Student: How does a nanobody hold a surface that mixes exposed aromatic rings with charged loops? The target is an Ig-like domain-containing protein from Otophysi fish.

Its sequence, possibly a single domain: MKHLLRNLLSFTAVIICSGEESVEQPVRDVTRSEGTSVTLECTYETSSTQPNLFWYIQRSHDFPKYILRRNKYSAGDNGTEFHERMSSAVQSTSVPLSIQKLSVRDSAVYYCALSS

The starting nanobody: QVQLVESGGGLVQAGGSLRLSCAASGYIFNIDVMGWFRQAPGKEREGVAAMMLLVGMALYADSVKGRFTISRDKGKNTVYLQMDSLKPEDTATYYCAAIEVTRSGGQTRHWGQGTQVTVSS

Modelled complex:
Amino acid sequence: MKHLLRNLLSFTAVIICSGEESVEQPVRDVTRSEGTSVTLECTYETSSTQPNLFWYIQRSHDFPKYILRRNKYSAGDNGTEFHERMSSAVQSTSVPLSIQKLSVRDSAVYYCALSS
Amino acid sequence: QVQLVESGGGLVQAGGSLRLSCAASGYIFNIDVMGWFRQAPGKEREGVAAMMLLVGMALYADSVKGRFTISRDKGKNTVYLQMDSLKPEDTATYYCAAIEVTRSGGQTRHWGQGTQVTVSS
Repeated sequence: MKHLLRNLLSFTAVIICSGEESVEQPVRDVTRSEGTSVTLECTYETSSTQPNLFWYIQRSHDFPKYILRRNKYSAGDNGTEFHERMSSAVQSTSVPLSIQKLSVRDSAVYYCALSS
Repeated sequence: QVQLVESGGGLVQAGGSLRLSCAASGYIFNIDVMGWFRQAPGKEREGVAAMMLLVGMALYADSVKGRFTISRDKGKNTVYLQMDSLKPEDTATYYCAAIEVTRSGGQTRHWGQGTQVTVSS
């Protein structure tokens, strides 16, 4: 049997609902090899003119930690979990998170969230 | 400085309930996540439940889903952990924790002193 699962990374995305607005991030297990890239999807719907979209990372047995915040009118903010291999920008109905050159430390549960 | 004060621990029989509370005070304007860790003797501290305060989302460890409920009182910067259907395996010191996001985007974790929960069989 081949050892194709060596160096696999698993990502889980969870659906977020908040108040008068919605964010949809389907639960998925995404498996990728080290050194490859991934794009985690997140769609949203809001009546706010200035929504803030957030990405969080949750490693095993820990609290979720802030990666980044994005909005339509500024560069947003980056937390300490953000690294140069990550990118995200608000689009008309989505805010995907792309991670290049995946490493074992990127293996975690990722959450997308909306706040107005 | 952020201060976290837990209360509500104690001794309870299996199948019983307890409600823990954690009040945050001090410079609390940038607290992003609040919740609970626990540590049993000889084990690593593990996350139990977290509330993502900006978005109102609750997250749970698999071992407590359906039995524990985290909630908050927005006006008092307080989170609660309702613990139902308690098992002897839930015996641990429970710690409130909070994550502060600094102006530069850094994150600082704050801990309470812990409260003991003991579940007798």

Tutor: It has to cover the rings without leaving polar groups stranded from water. Here CDR2 lies against the target's strands, CDR1, CDR3 and framework residues surround the target's loop residue Phe63, and CDR3 reaches toward its Lys65 and Tyr66. Numbering is sequential along each chain, not an antibody scheme. All structures and binding outcomes here are computed, not measured.

Student: Take the start as the reference, to be replaced whenever a design beats it. Could swapping valine 33 to isoleucine in CDR1 boost binding?

Tutor: No, predicted binding stays about level. Valine rests on the target's Phe63 and Pro64. Isoleucine keeps both and reaches Tyr56, but the wider contact brings no clear gain, so valine stays.

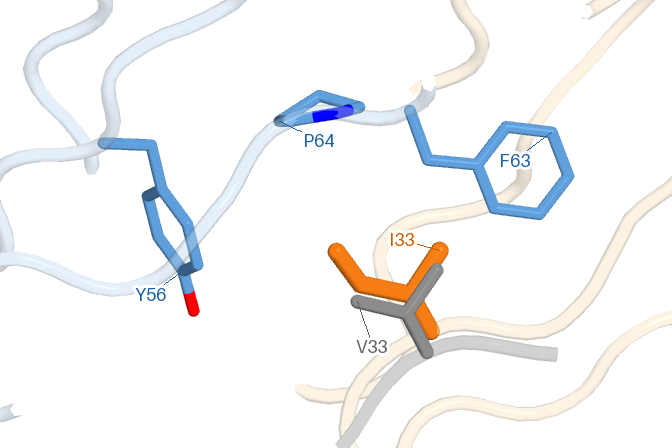
Valine 33 to isoleucine beside the target's Tyr56, Phe63 and Pro64, with the old side chain gray, the new one orange and target residues blue. Here and below, any dashes link polar atoms that lie close in one sampled model; the text goes by what most predictions agree on, which may be fewer bonds.

Student: Is methionine 57 to leucine, in CDR2, favourable?

Tutor: It is predicted to be neutral. Both side chains lie against the target's Tyr111, which suggests that either hydrophobic shape serves. We keep methionine.

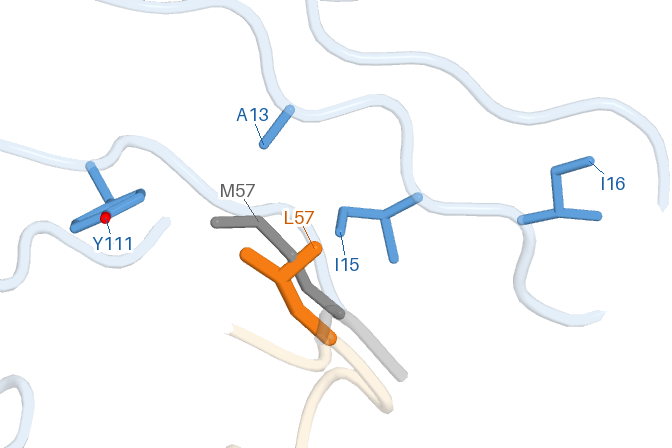
Methionine 57 to leucine near the target's Ile15, Ile16 and Tyr111.

Student: I need a binder at least as good as the reference. Does methionine 34 to arginine, in CDR1, clear that bar?

Tutor: No, it is predicted to fall short. Methionine only grazes the target's Phe63, and the arginine design has no reliable placement on the target. This position usually faces a nanobody's core, so a charge may disturb the support beneath CDR1.

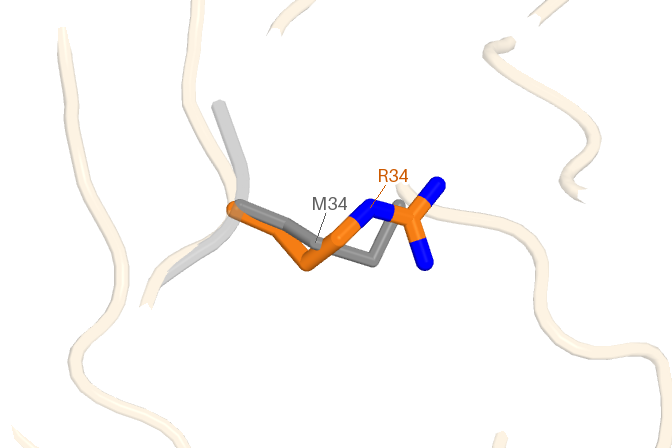
Methionine 34 to arginine, with no target residue close enough to be drawn.

Student: How does glycine 106 to leucine, in CDR3, affect the bound state?

Tutor: The model destabilises it. Glycine just brushes the target's Thr80, and with leucine no trustworthy complex emerges. A large greasy side chain may be hard to accommodate in this stretch of loop.

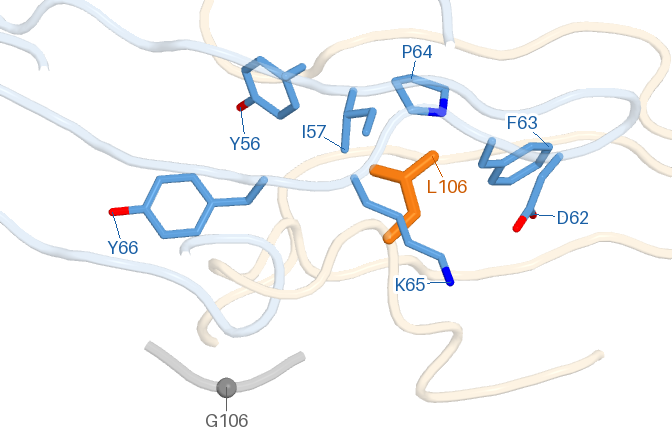
Glycine 106 to leucine, laid onto the earlier design's pose, with target residues including Tyr56, Phe63, Lys65 and Tyr66.

Student: Would serine 104 to arginine, also in CDR3, tighten or loosen the grip?

Tutor: Neither, by prediction. Serine skims the target's Asn78, while arginine finds no lasting partner and probably faces water. Serine stays.

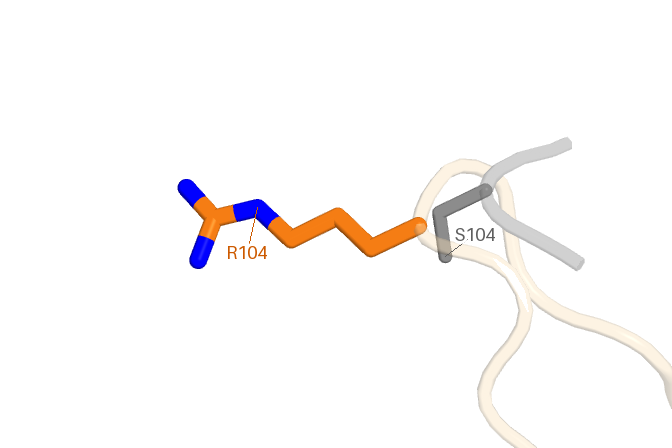
Serine 104 to arginine, with no target residue within drawing range.

Student: Could arginine 109 to glutamine, in CDR3, strengthen binding?

Tutor: No, modelled binding holds about steady. Arginine forms a salt bridge with the target's Asp62 but sits near its positive Lys65. Glutamine hardly meets either, so losing attraction and repulsion together may roughly cancel. The backbone hydrogen bond from binder Gly47 to target His61 also goes. We keep arginine.

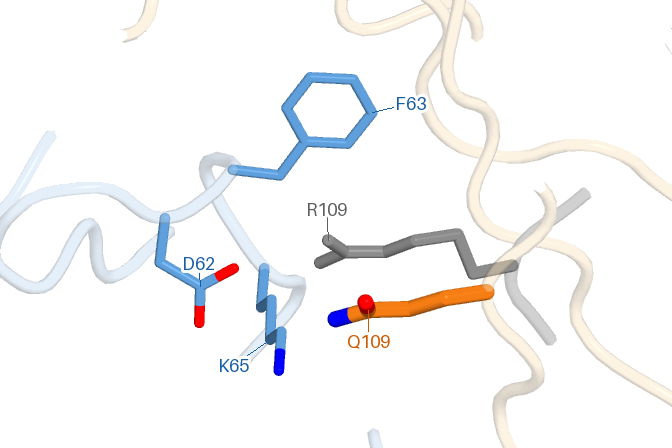
Arginine 109 to glutamine beside the target's Asp62, Phe63 and Lys65.

Student: Is leucine 59 to isoleucine, in CDR2, a favourable swap?

Tutor: Yes, the prediction is favourable, and this design becomes the reference. Both residues sit against the target's Pro64 and Tyr111, while binder Glu46 gains contact with target His61. Branching closer to the backbone may suit the strand and seat the side chain better, though the contacts alone don't establish that.

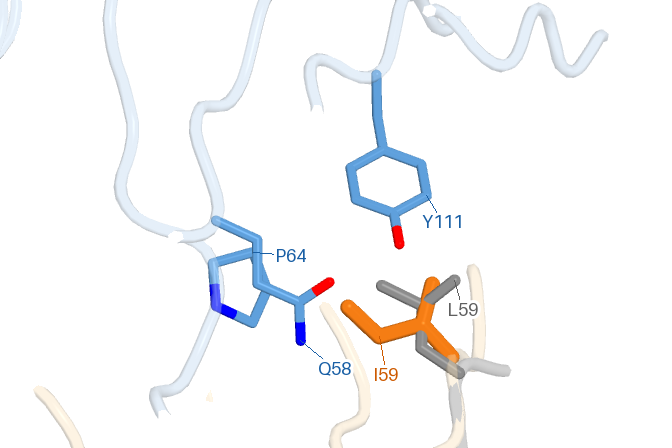
Leucine 59 to isoleucine among the target's Gln58, Pro64 and Tyr111.

Student: Does methionine 52 to serine, in CDR2, at least match the reference?

Tutor: No, it is expected to bind less well. Methionine spans the target's Tyr56 and Pro64. Serine still touches Tyr56 and adds a hydrogen bond to it, but loses Pro64. The bond apparently cannot repay the lost nonpolar cover.

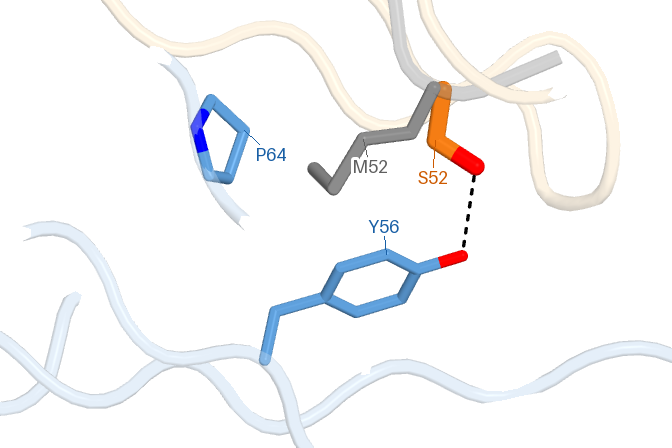
Methionine 52 to serine beside the target's Tyr56 and Pro64.

Student: What does methionine 57 to phenylalanine do to the bound state?

Tutor: It is essentially unaltered in the model. Methionine in this reference touches the target's Ile16 and Tyr111, and the ring does the same. As with leucine, this spot seems tolerant of different hydrophobic shapes. Methionine remains.

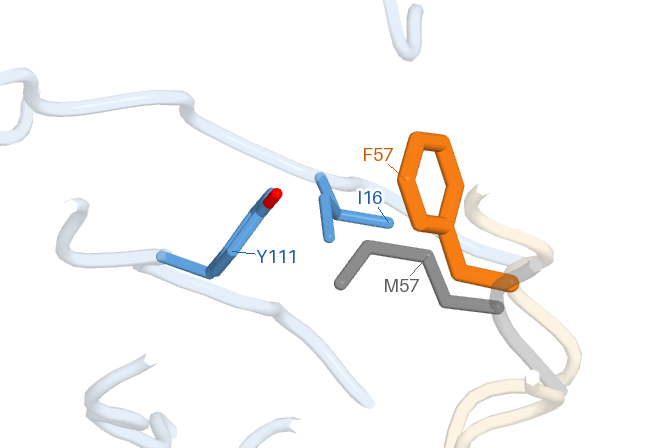
Methionine 57 to phenylalanine against the target's Ile16 and Tyr111.

Student: Would isoleucine 59 to methionine tighten or loosen the grip?

Tutor: The prediction is that it loosens. The target partners are still Pro64 and Tyr111, so the contacts don't explain it. Since isoleucine beats both leucine and methionine, its compact, less flexible shape may be what counts.

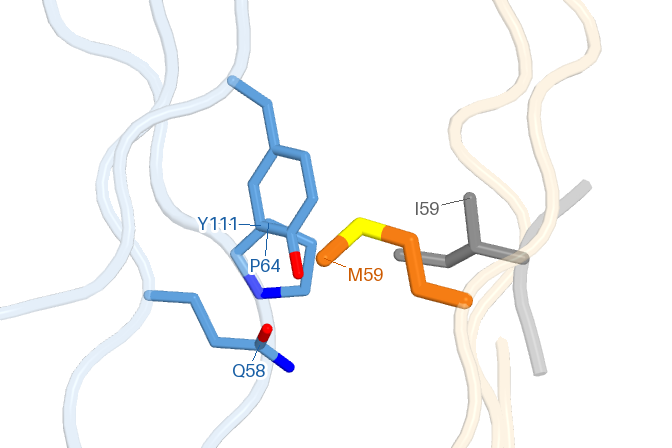
Isoleucine 59 to methionine among the target's Gln58, Pro64 and Tyr111.

Student: Could glutamine 107 to arginine, in CDR3, improve binding?

Tutor: No, predicted binding drops sharply. In this reference, glutamine lies against the target's Lys65 and Thr80 and hydrogen-bonds to Thr80. The arginine design settles into no dependable pose. A longer, positive side chain beside Lys65 could bring both crowding and repulsion.

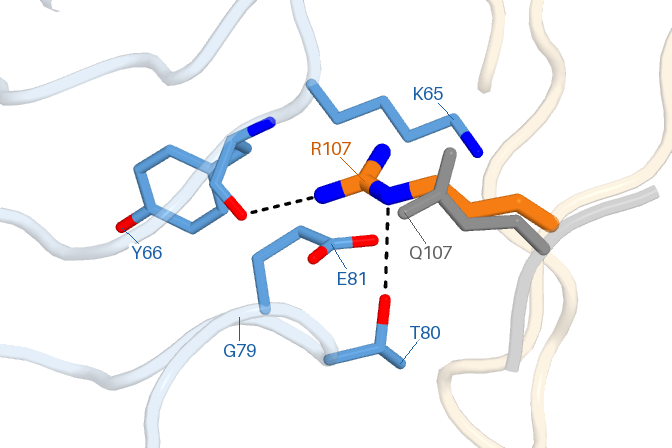
Glutamine 107 to arginine near the target's Lys65, Tyr66, Thr80 and Glu81.

Student: Is glycine 35 to leucine, in CDR1, favourable?

Tutor: No, it is computed to be unfavourable. Glycine scarcely reaches the target's Phe63, whereas leucine presses on it. However, binder Val33 loses that ring, and binder Phe37 and Glu46 lose the target's Asp62 and His61 respectively. Glycine probably leaves room that the target loop needs.

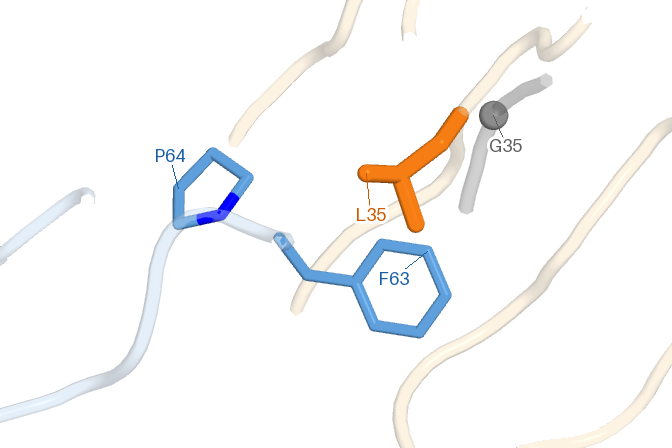
Glycine 35 to leucine beside the target's Phe63 and Pro64.

Student: Does alanine 50 to methionine, in CDR2, meet the reference's standard?

Tutor: Yes, it roughly matches it in the prediction. Both touch the target's Phe63 and Pro64. Binder Arg109 gains contact with Phe63, but framework contacts with the target's His61 and Asp62 disappear, including the backbone hydrogen bond. That looks like an even trade, so alanine stays.

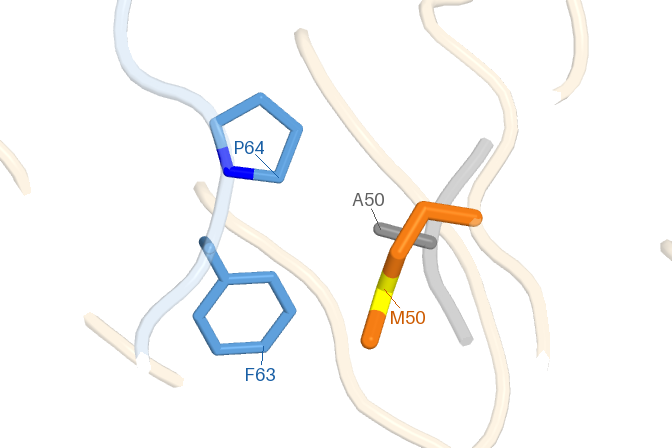
Alanine 50 to methionine against the target's Phe63 and Pro64.

Student: How does valine 55 to threonine, in CDR2, affect the bound state?

Tutor: It is predicted to be less stable. Valine sits on the target's Phe54 and Ala113. Threonine keeps those and adds Ser115, but the hydrogen bonds from binder Asp32 to target Tyr56 and from binder Gly47 to target His61 are lost. The shapes are similar, so the hydroxyl is the likely misfit on this nonpolar patch.

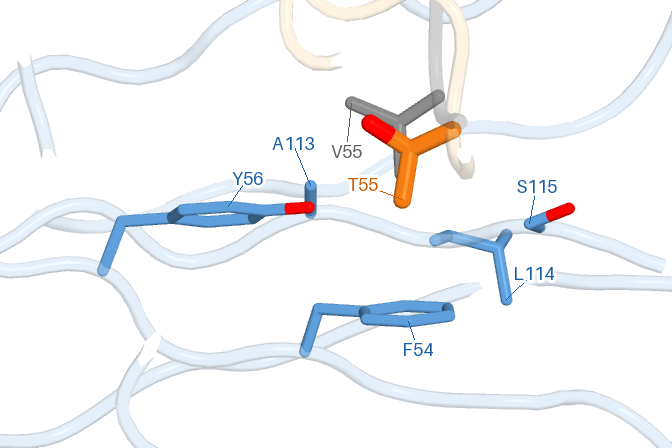
Valine 55 to threonine near the target's Phe54, Tyr56, Ala113 and Ser115.

Student: Would valine 55 to aspartate tighten or loosen the grip?

Tutor: The model loosens it greatly and finds no convincing bound arrangement. A carboxylate against the target's Phe54 and Ala113 would give up water with little in return. That fits the threonine result, with charge costing more than a hydroxyl.

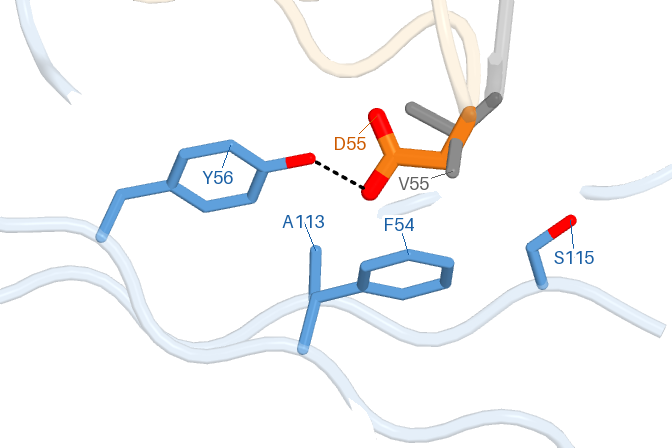
Valine 55 to aspartate near the target's Phe54, Tyr56, Ala113 and Ser115.

Student: Could methionine 52 to isoleucine boost binding?

Tutor: Yes, predicted binding improves, and this design is the new reference. Isoleucine keeps the target's Tyr56 and Pro64. Nearby, binder Leu54 gains target Ser115 while binder Val55 loses target Phe54. Taken with serine, this suggests that the position needs nonpolar bulk, perhaps best supplied by a stiffer side chain.

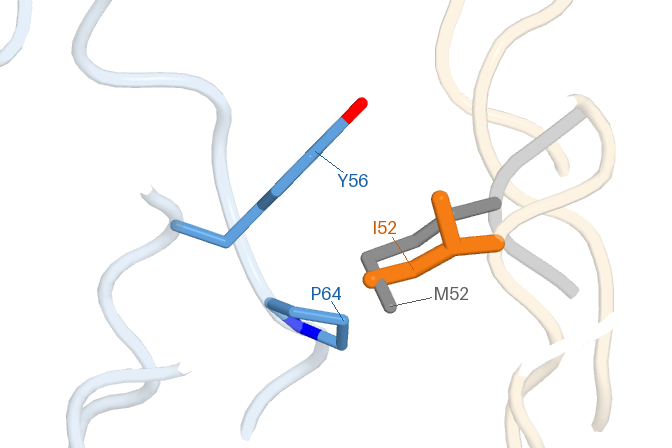
Methionine 52 to isoleucine beside the target's Tyr56 and Pro64.

Student: Is glycine 106 to threonine favourable?

Tutor: It is neither helpful nor harmful in the prediction. Like glycine, threonine makes only glancing contact with the target's Thr80. So glycine isn't essential, and leucine's trouble may lie in its size or greasiness. We keep glycine.

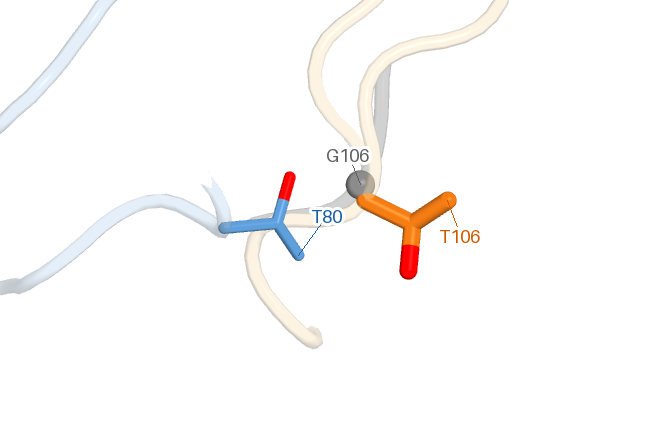
Glycine 106 to threonine near the target's Thr80.

Student: Does leucine 54 to arginine, in CDR2, do at least as well as the reference?

Tutor: Yes, it is predicted to surpass it, and it becomes the reference. Leucine touches the target's Phe54 and Ser115. Arginine gives up Ser115, keeps Phe54, reaches Tyr66 and hydrogen-bonds to Tyr56. Binder Val55 also regains target Phe54. Arginine plausibly suits this aromatic cluster because its long stem and flat tip can lie against rings while donating hydrogen bonds.

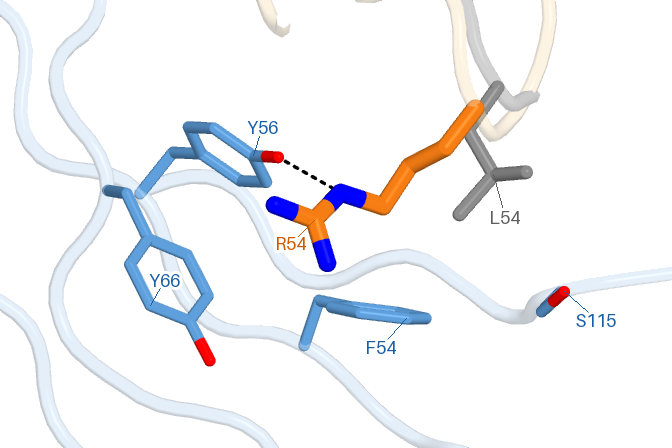
Leucine 54 to arginine among the target's Phe54, Tyr56, Tyr66 and Ser115.

Student: Which design comes out best overall?

Tutor: The one carrying leucine 59 to isoleucine, methionine 52 to isoleucine and leucine 54 to arginine, all in CDR2. Its predicted binding is far better than the start's, though confidence in the modelled interface is only moderate.

Its sequence: QVQLVESGGGLVQAGGSLRLSCAASGYIFNIDVMGWFRQAPGKEREGVAAMILRVGMAIYADSVKGRFTISRDKGKNTVYLQMDSLKPEDTATYYCAAIEVTRSGGQTRHWGQGTQVTVSS

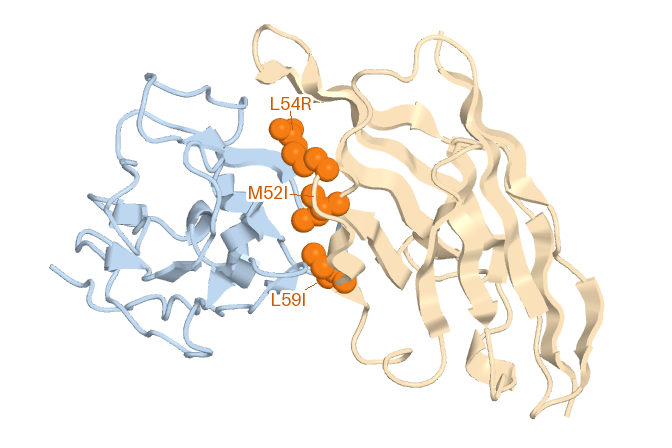
The whole final complex, with the target pale blue, the binder pale orange and the side chains that differ from the start as orange spheres.

Student: So what does this target want from a binder?

Tutor: The predictions favour close-fitting nonpolar cover from CDR2: isoleucine at 52 against the target's Tyr56 and Pro64, isoleucine at 59 against its Pro64 and Tyr111, and valine at 55 on its Phe54 and Ala113. Binder position 57 accepts several hydrophobic shapes, while 54 favours arginine reaching among the target's rings.

In the model, binder Val33, Phe37, Ala50, Ala97 and Ile99 enclose the target's Phe63, and extra bulk at 33 or 50 earns nothing. Binder Asp32 hydrogen-bonds to target Tyr56, and binder Gln107 now bonds to the backbone of target Tyr66. The salt bridge from binder Arg109 appears dispensable.

On the binder, the predictions argue against serine at 52, methionine at 59, leucine at 35 or 106 and arginine at 34. Most strongly, they favour keeping polar groups, especially negative charge, out of position 55, and arginine out of position 107 beside the target's Lys65.